Target, a thioredoxin domain-containing protein from Puniceicoccales (possibly a single domain of it): MKNHSLYLISAIFLASLLPTFAGEEGSSDKTDSDKTKFELSITRNLVRLEEGKLARVPQESLTSKDYYAIYYSAHWCPPCRKFTPKLVDFYNEAIGHHDNIEVIFVSSDQSEKKMEEYMEKTGMRWLALDYDKKDKKSSEKLNSFVGRGIPHLVVLDKNGKILSDSIVDGEYRGPYAVLEEFIELLH

Starting design, a 94-residue minibinder: MEEFKKDMENLGKYKEEIDKLLGEFGVTFEEVKNSAPKNYVLDDDLIYFEVKLKSRKTGEFVKVFVILEGNKATVSVYSPVLDDSKEETYDIER

Computed backbone of the complex, before any changes:
């Protein structure tokens, strides 16, 4: 009884096992037909930490979600380093109760190594834009939500409608209010 | 803006240390004070400023951050062209 709860609490293990499940669910029309045009545009070039290294996440292994939080950040940014742990704590709690959200990190670090180290040190276990693909046309949509500065958090629905943004009416308010609104959205 | 000026005045007792830190990146504390950056309240007790300044050492821009949390101020400088940063934290009176 308690042993099964410990395996479920290892949601981090379940997240690392998602590629295995996605192999069966990612086959054929069901996965592709379930994703919206917007979702397809932001999930082409993604990676995730696996055993301390960034590994490619096939688009086909990802399922449709109701909400996407896109997080623009970098290790050299002190306010990012203060905010990132709060987003990590939220994510780790949320994935135990919700299966309809995704977080995608877009790095402004100057190298893949710095991006990887930042993700590892802070515990970012979510998806991220492949550093080598940042300038590709196929990544243009995912790059389009960044505002005037970082940290920047934006929450969108599966159709790309902005539900909460770090910029409101041209004014930066930061990511904390966005996180609070995202928490409320999930209740 | 009064909060920003007061906080920069409180940091003024560390001017020599801050100028040593920023001087490695070709900028000065006076330049930070004169830039009139936007301030952001990130949480109840966390205020953040960012200033973009041109480095006399590289001719390129650097980013200077001032982060105020409780009775502490952190000054950080980042050079994108060098991919290099340094920071120091000071006790301030609030």
């Amino acid at each position: 009884m308690k042993n099964h709860s410990l395996y479920l609490i290892s949601a981090i293990f379940l997240a690392s096992l998602l590629p295995t499940f996605a192999g069966e669910e990612g086959s054929s029309d069901k996965t592709d037909s379930d994703k919206t045009k917007f979702e397809l545009s932001i999930t082409r070039n993604l990676v995730r930490l696996e055993e301390g290294k960034l590994a490619r996440v096939p688009q086909e292994s990802l399922t449709s979600k109701d909400y996407y939080a896109i997080y623009y950040s970098a290790h050299w940014c002190p306010p990012c380093r203060k905010f990132t742990p709060k987003l990590v704590d939220f994510y780790n709690e949320a994935i135990g109760h919700h299966d309809n959200i995704e977080v995608i990190f877009v790095s402004s670090d100057q190298s893949e190594k710095k991006m990887e180290e930042y993700m590892e040190k802070t515990g970012m276990r979510w998806l991220a834009l492949d550093y080598d693909k940042k300038d590709k046309k196929s990544s243009e949509k995912l790059n389009s939500f960044v505002g005037r500065g970082i940290p920047h958090l934006v929450v969108l629905d599966k159709n790309g409608k902005i539900l909460s943004d770090s910029i409101v009416d041209g004014e930066y308010r930061g990511p904390y209010a966005v996180l609070e609104e995202f928490i409320e959205l999930l209740h | 803006m009064e909060e920003f000026k007061k906080d920069m005045e409180n940091l003024g007792k560390y001017k020599e240390e801050i100028d040593k830190l920023l001087g490695e990146f070709g900028v000065t504390f006076e330049e930070v004070k004169n830039s009139a950056p936007k301030n952001y309240v990130l949480d109840d007790d966390l205020i953040y400023f960012e200033v973009k300044l041109k480095s006399r050492k590289t001719g390129e821009f650097v980013k200077v951050f001032v982060i105020l949390e409780g009775n502490k101020a952190t000054v950080s400088v980042y050079s994108p062209v060098l991919d290099d940063s340094k920071e120091e934290t000071y006790d301030i009176e609030r």

All structures and binding outcomes described here were predicted by computation rather than measured.

## Round 1: E87W

E87W, in the binder's fifth strand, underperformed the starting design by a wide margin in silico. The glutamate had formed a salt bridge with target R81, which tryptophan cannot do. The variant could not be placed reliably on the target, possibly because of the lost charge pair or the added bulk.

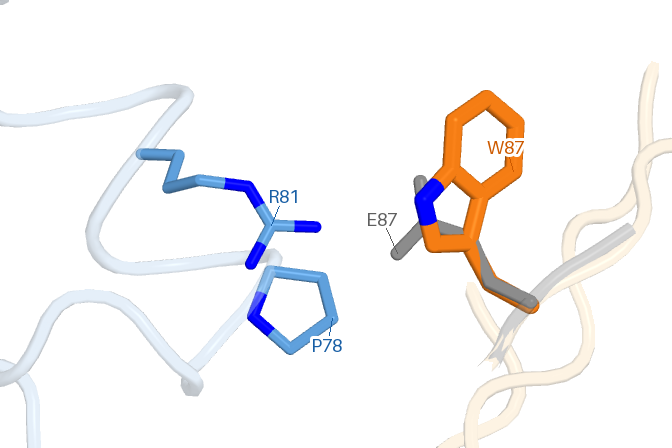
E87W overlaid on the earlier pose near target P78 and R81, with the old side chain gray, the new one orange and target residues blue. Here and below, any dashes link polar atoms that lie close in one sampled model; the text goes by what most predictions agree on, which may be fewer bonds.

## Round 2: F65Q and Y78S

Together, F65Q (strand 3) and Y78S (strand 4) severely underperformed the parent sequence in silico. F65 had rested against target W76, P78 and P79, while binder Y78 touched W76 and hydrogen-bonded to target Q110. No dependable complex emerged. Losing both rings probably left this hydrophobic patch poorly covered.

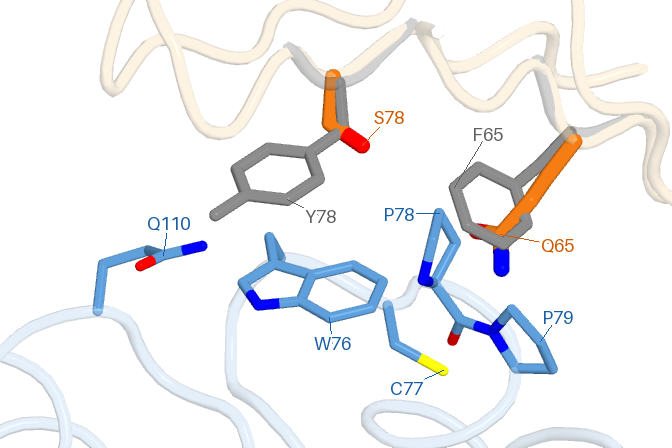
F65Q and Y78S overlaid on the earlier pose beside target W76, C77, P78, P79 and Q110.

## Round 3: K38L and L46I

K38L with L46I ran about level with the parent sequence and was not kept. Loop position 38 only grazed target R148 with either side chain. In strand 2, L46 had leaned on target Y176, whereas isoleucine merely brushed Y176 and K82, at no evident overall cost.

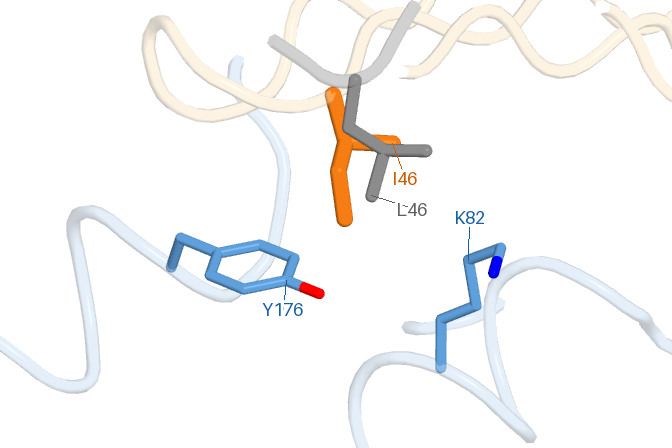
L46I beside target K82 and Y176.

## Round 4: S76Y

The strand 4 substitution S76Y underperformed in silico. Serine had sat against target P78; tyrosine kept that contact, added one with target W76 and hydrogen-bonded to its backbone. However, binder I67 lost target P79, Y78 lost its hydrogen bond to target Q110, and D83 lost its salt bridge with target K114. The large ring may have displaced these neighbors.

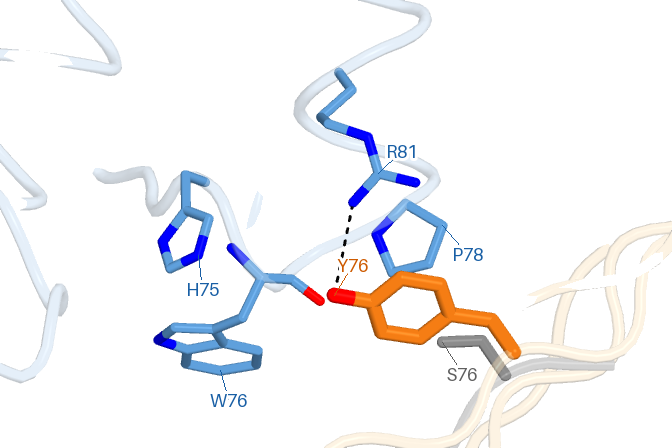
S76Y among target H75, W76, P78 and R81.

## Round 5: L46E and E87K

Combining L46E and E87K gave a variant that heavily underperformed in silico, with no reliable pose. One substitution put a charge where leucine had met target Y176, and the other turned the partner of target R81 positive. Either could have been responsible.

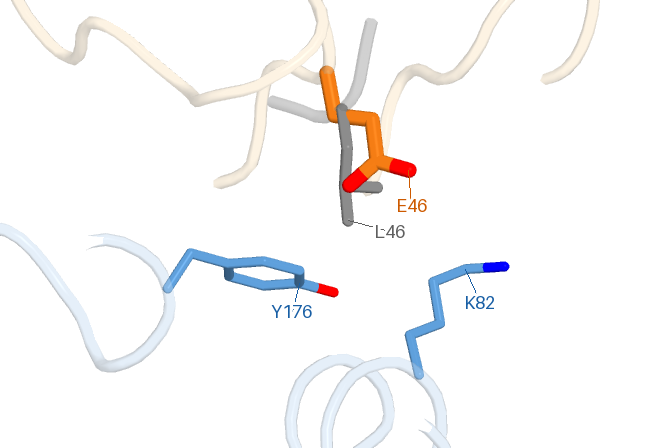
L46E overlaid on the earlier pose near target K82 and Y176.

## Round 6: K20E and I67M

K20E with I67M outperformed in silico and became the parent sequence. Position 20, in helix 1, made no lasting target contact. In strand 3, methionine touched target P78, P79 and K82, just as isoleucine had. Binder Y48, F65 and Y78 gained packing against target P151, C77 and Q110, respectively, suggesting a closer fit that could not be assigned to either substitution.

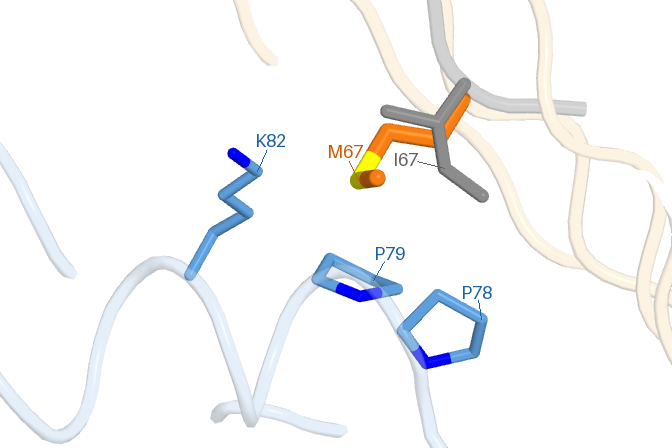
I67M against target P78, P79 and K82.

## Round 7: E87R

E87R greatly underperformed the new parent sequence in silico. Arginine replaced the salt bridge to target R81 with potential repulsion, and the binder's placement became uncertain. Since neutral tryptophan had also fared badly, loss of the acid was the simplest shared explanation.

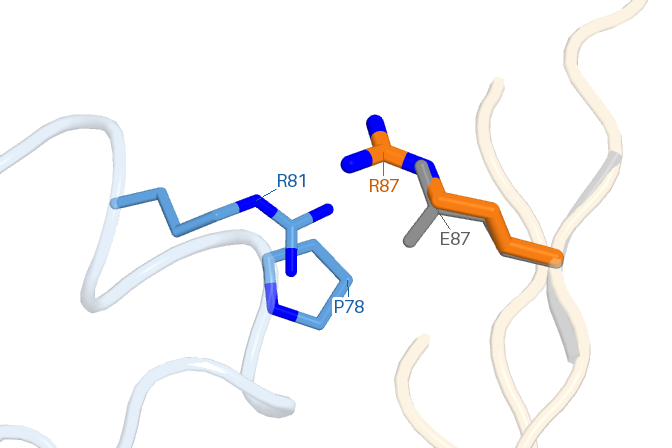
E87R overlaid on the earlier pose near target P78 and R81.

## Round 8: E69V

E69V, in strand 3, roughly matched the parent sequence and was set aside. Valine still touched target K82 but gave up the salt bridge to it, and binder M67 lost contact with that lysine. Unlike the pair at R81, this one appeared dispensable.

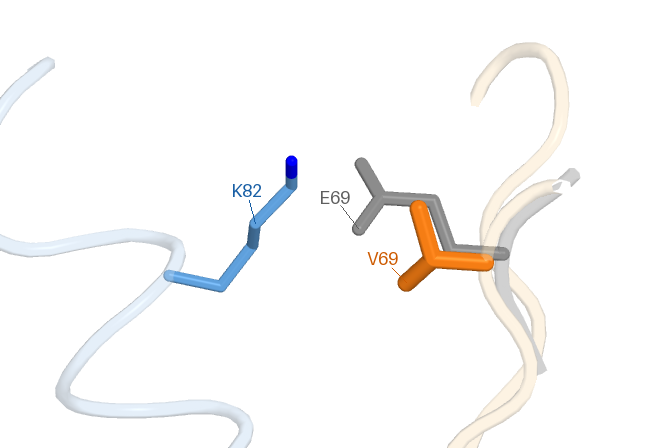
E69V beside target K82.

## Round 9: T74L

T74L outperformed the parent sequence in silico and was carried forward. The strand 4 threonine had scarcely reached target P78, whereas leucine packed against it. Extra nonpolar contact with the proline ring plausibly outweighed the packing that binder M67 and E69 lost at target K82.

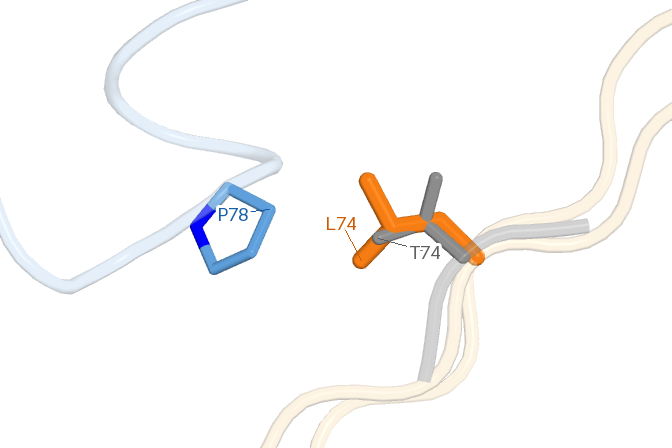
T74L next to target P78.

## Round 10: F65G

F65G made little difference in silico and was not retained. Glycine gave up the ring's contacts with target W76, C77, P78 and P79, and binder Y48 lost target P151 and Y172. Binder L42 picked up P79, P151 and Y172, perhaps compensating. This hinted that Y78S mattered in round 2, although that round used glutamine at 65 and a different parent sequence.

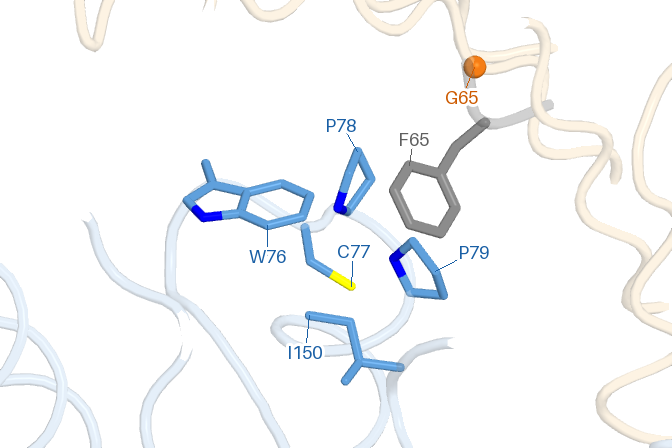
F65G near target W76, C77, P78, P79 and I150.

## Round 11: Y48I and E69Q

Paired, Y48I and E69Q underperformed in silico. The strand 2 tyrosine had touched target P79, P151 and Y172 and hydrogen-bonded to Y172; isoleucine retained only P79. Q69 formed a hydrogen bond with target K82 in place of the salt bridge. Binder L42 gained P79, and L46 moved from target Y176 to K82. Because E69V had been tolerated, the missing tyrosine was the likelier cause.

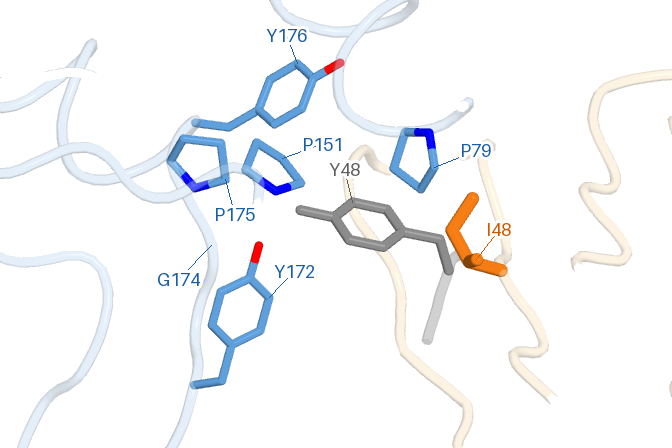
Y48I among target P79, P151, Y172, G174, P175 and Y176.

## Round 12: F4L and D43V

The variant with F4L and D43V outperformed in silico and took over as parent sequence. Position 4, in helix 1, had no persistent target contact. In strand 1, both aspartate and valine lay against target Y176, and binder M67 regained target K82. Valine may suit an aromatic neighbor and a strand better than aspartate does, but its effect was not separated from that of F4L.

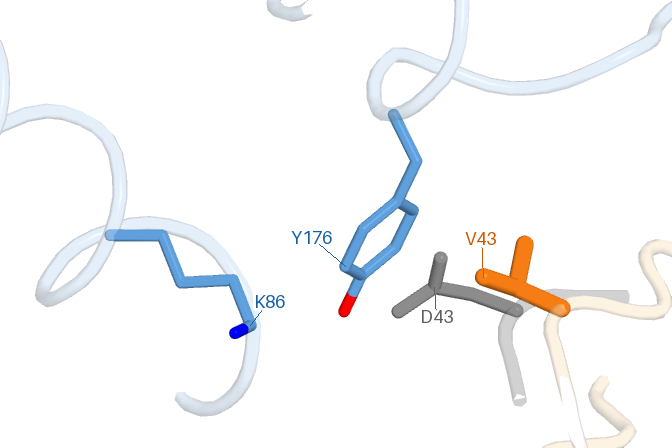
D43V near target K86 and Y176.

## Round 13: K38L and M67I

K38L and M67I together outperformed the parent sequence in silico, and both were adopted. Position 38 made no sustained target contact, while the restored I67 touched target P78 and P79 but not K82. Binder N39 reached target Y172, and the backbone of binder P80 hydrogen-bonded to target Q110. Y48 traded packing on target P151 and Y172 for Y176, and binder S76 lost P78. These mixed shifts did not clearly explain the gain, but methionine was evidently not required.

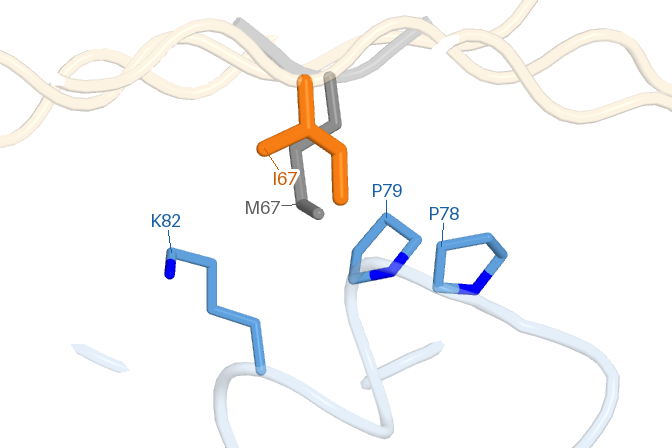
M67I beside target P78, P79 and K82.

## Round 14: Y48M and D83T

Y48M plus D83T underperformed in silico. Methionine kept target P79 and Y176 and added K82, but lost the hydrogen bond to Y172. In strand 5, threonine still touched target Q110 but could not form the salt bridge with K114. Binder P80 also lost its hydrogen bond. New packing by binder V41, S76 and Y78 apparently did not make up for these polar losses.

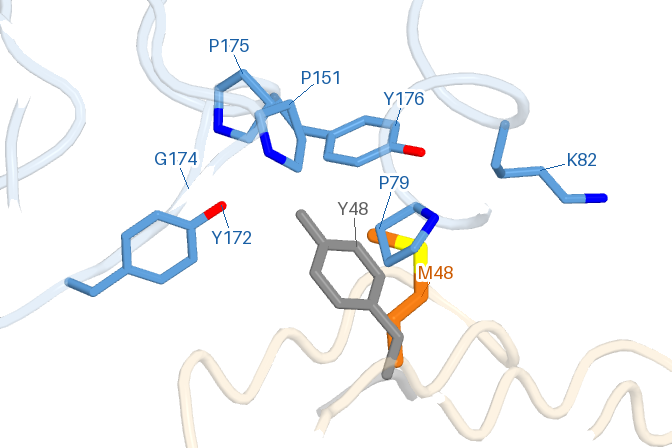
Y48M among target P79, K82, P151, Y172, G174, P175 and Y176.

## Round 15: I67V

With I67V, the design performed much like the parent sequence, which was retained. The shorter side chain still covered target P78 and P79. Binder S76 regained P78, and Y48 exchanged target Y176 for P151. The position seemed to accept aliphatic side chains of several sizes.

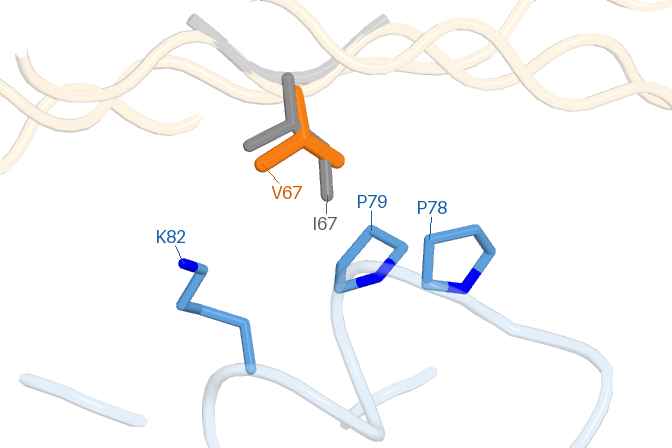
I67V beside target P78, P79 and K82.

## Round 16: Y48D and D83N

In silico, Y48D with D83N underperformed drastically. D48 kept only target P79, losing Y176 and the hydrogen bond to Y172. N83 touched target Q110 but lost the salt bridge with K114. Binder Y78 and P80 both lost their hydrogen bonds to Q110, although V41 and S76 gained packing. A charge beside the proline may have made this pair costlier than that of round 14.

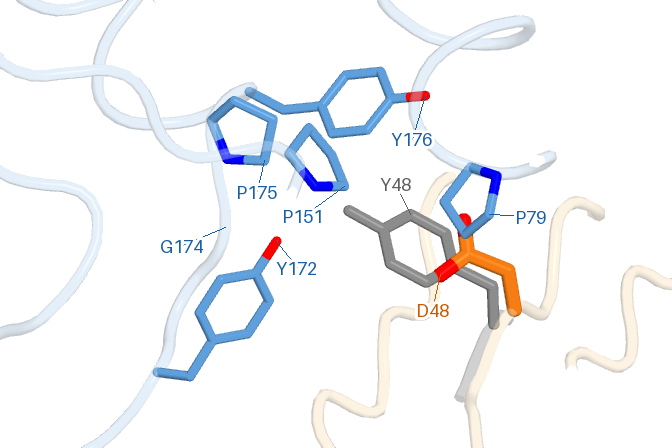
Y48D among target P79, P151, Y172, G174, P175 and Y176.

## The resulting design

The best design came from round 13 and carried F4L, K20E, K38L, D43V and T74L, with position 67 back to isoleucine. It far outperformed the starting design in silico, and its interface was predicted with confidence.

Its sequence: MEELKKDMENLGKYKEEIDELLGEFGVTFEEVKNSAPLNYVLVDDLIYFEVKLKSRKTGEFVKVFVILEGNKALVSVYSPVLDDSKEETYDIER

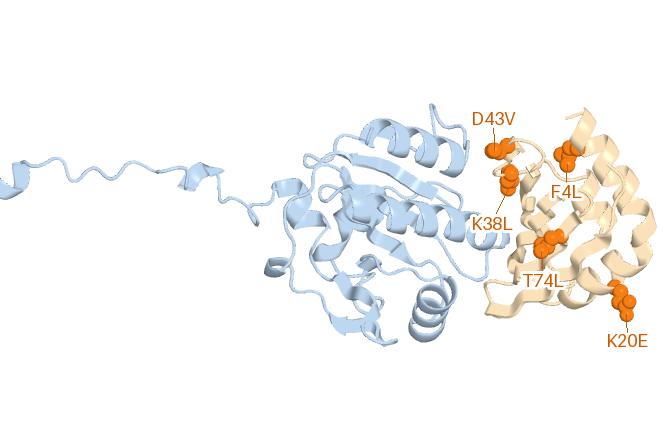
The final complex, with the target pale blue, the binder pale orange and side chains that differ from the start as orange spheres.

## What this target wants

The predictions favored nonpolar cover over target W76, P78 and P79, with leucine at binder position 74, an aliphatic residue at 67 and a small one at 76. Binder Y78 appeared useful for contacting W76 and hydrogen-bonding to target Q110, while F65 could be removed when its neighbors rearranged. At target Y172 and Y176, they favored tyrosine at binder position 48, supported by aliphatic residues at 43 and 46.

Among charge pairs, binder E87 opposite target R81 had the clearest support. Binder D83 opposite target K114 also seemed worth keeping, although D83, Y48 and Y78 were only ever replaced alongside another residue. The salt bridge from binder E69 to target K82 was optional.

The predictions argued against tryptophan or a positive charge at binder position 87, a bulky ring at 76, and stripping both aromatics from 65 and 78. More tentatively, they disfavored acids at 46 and 48.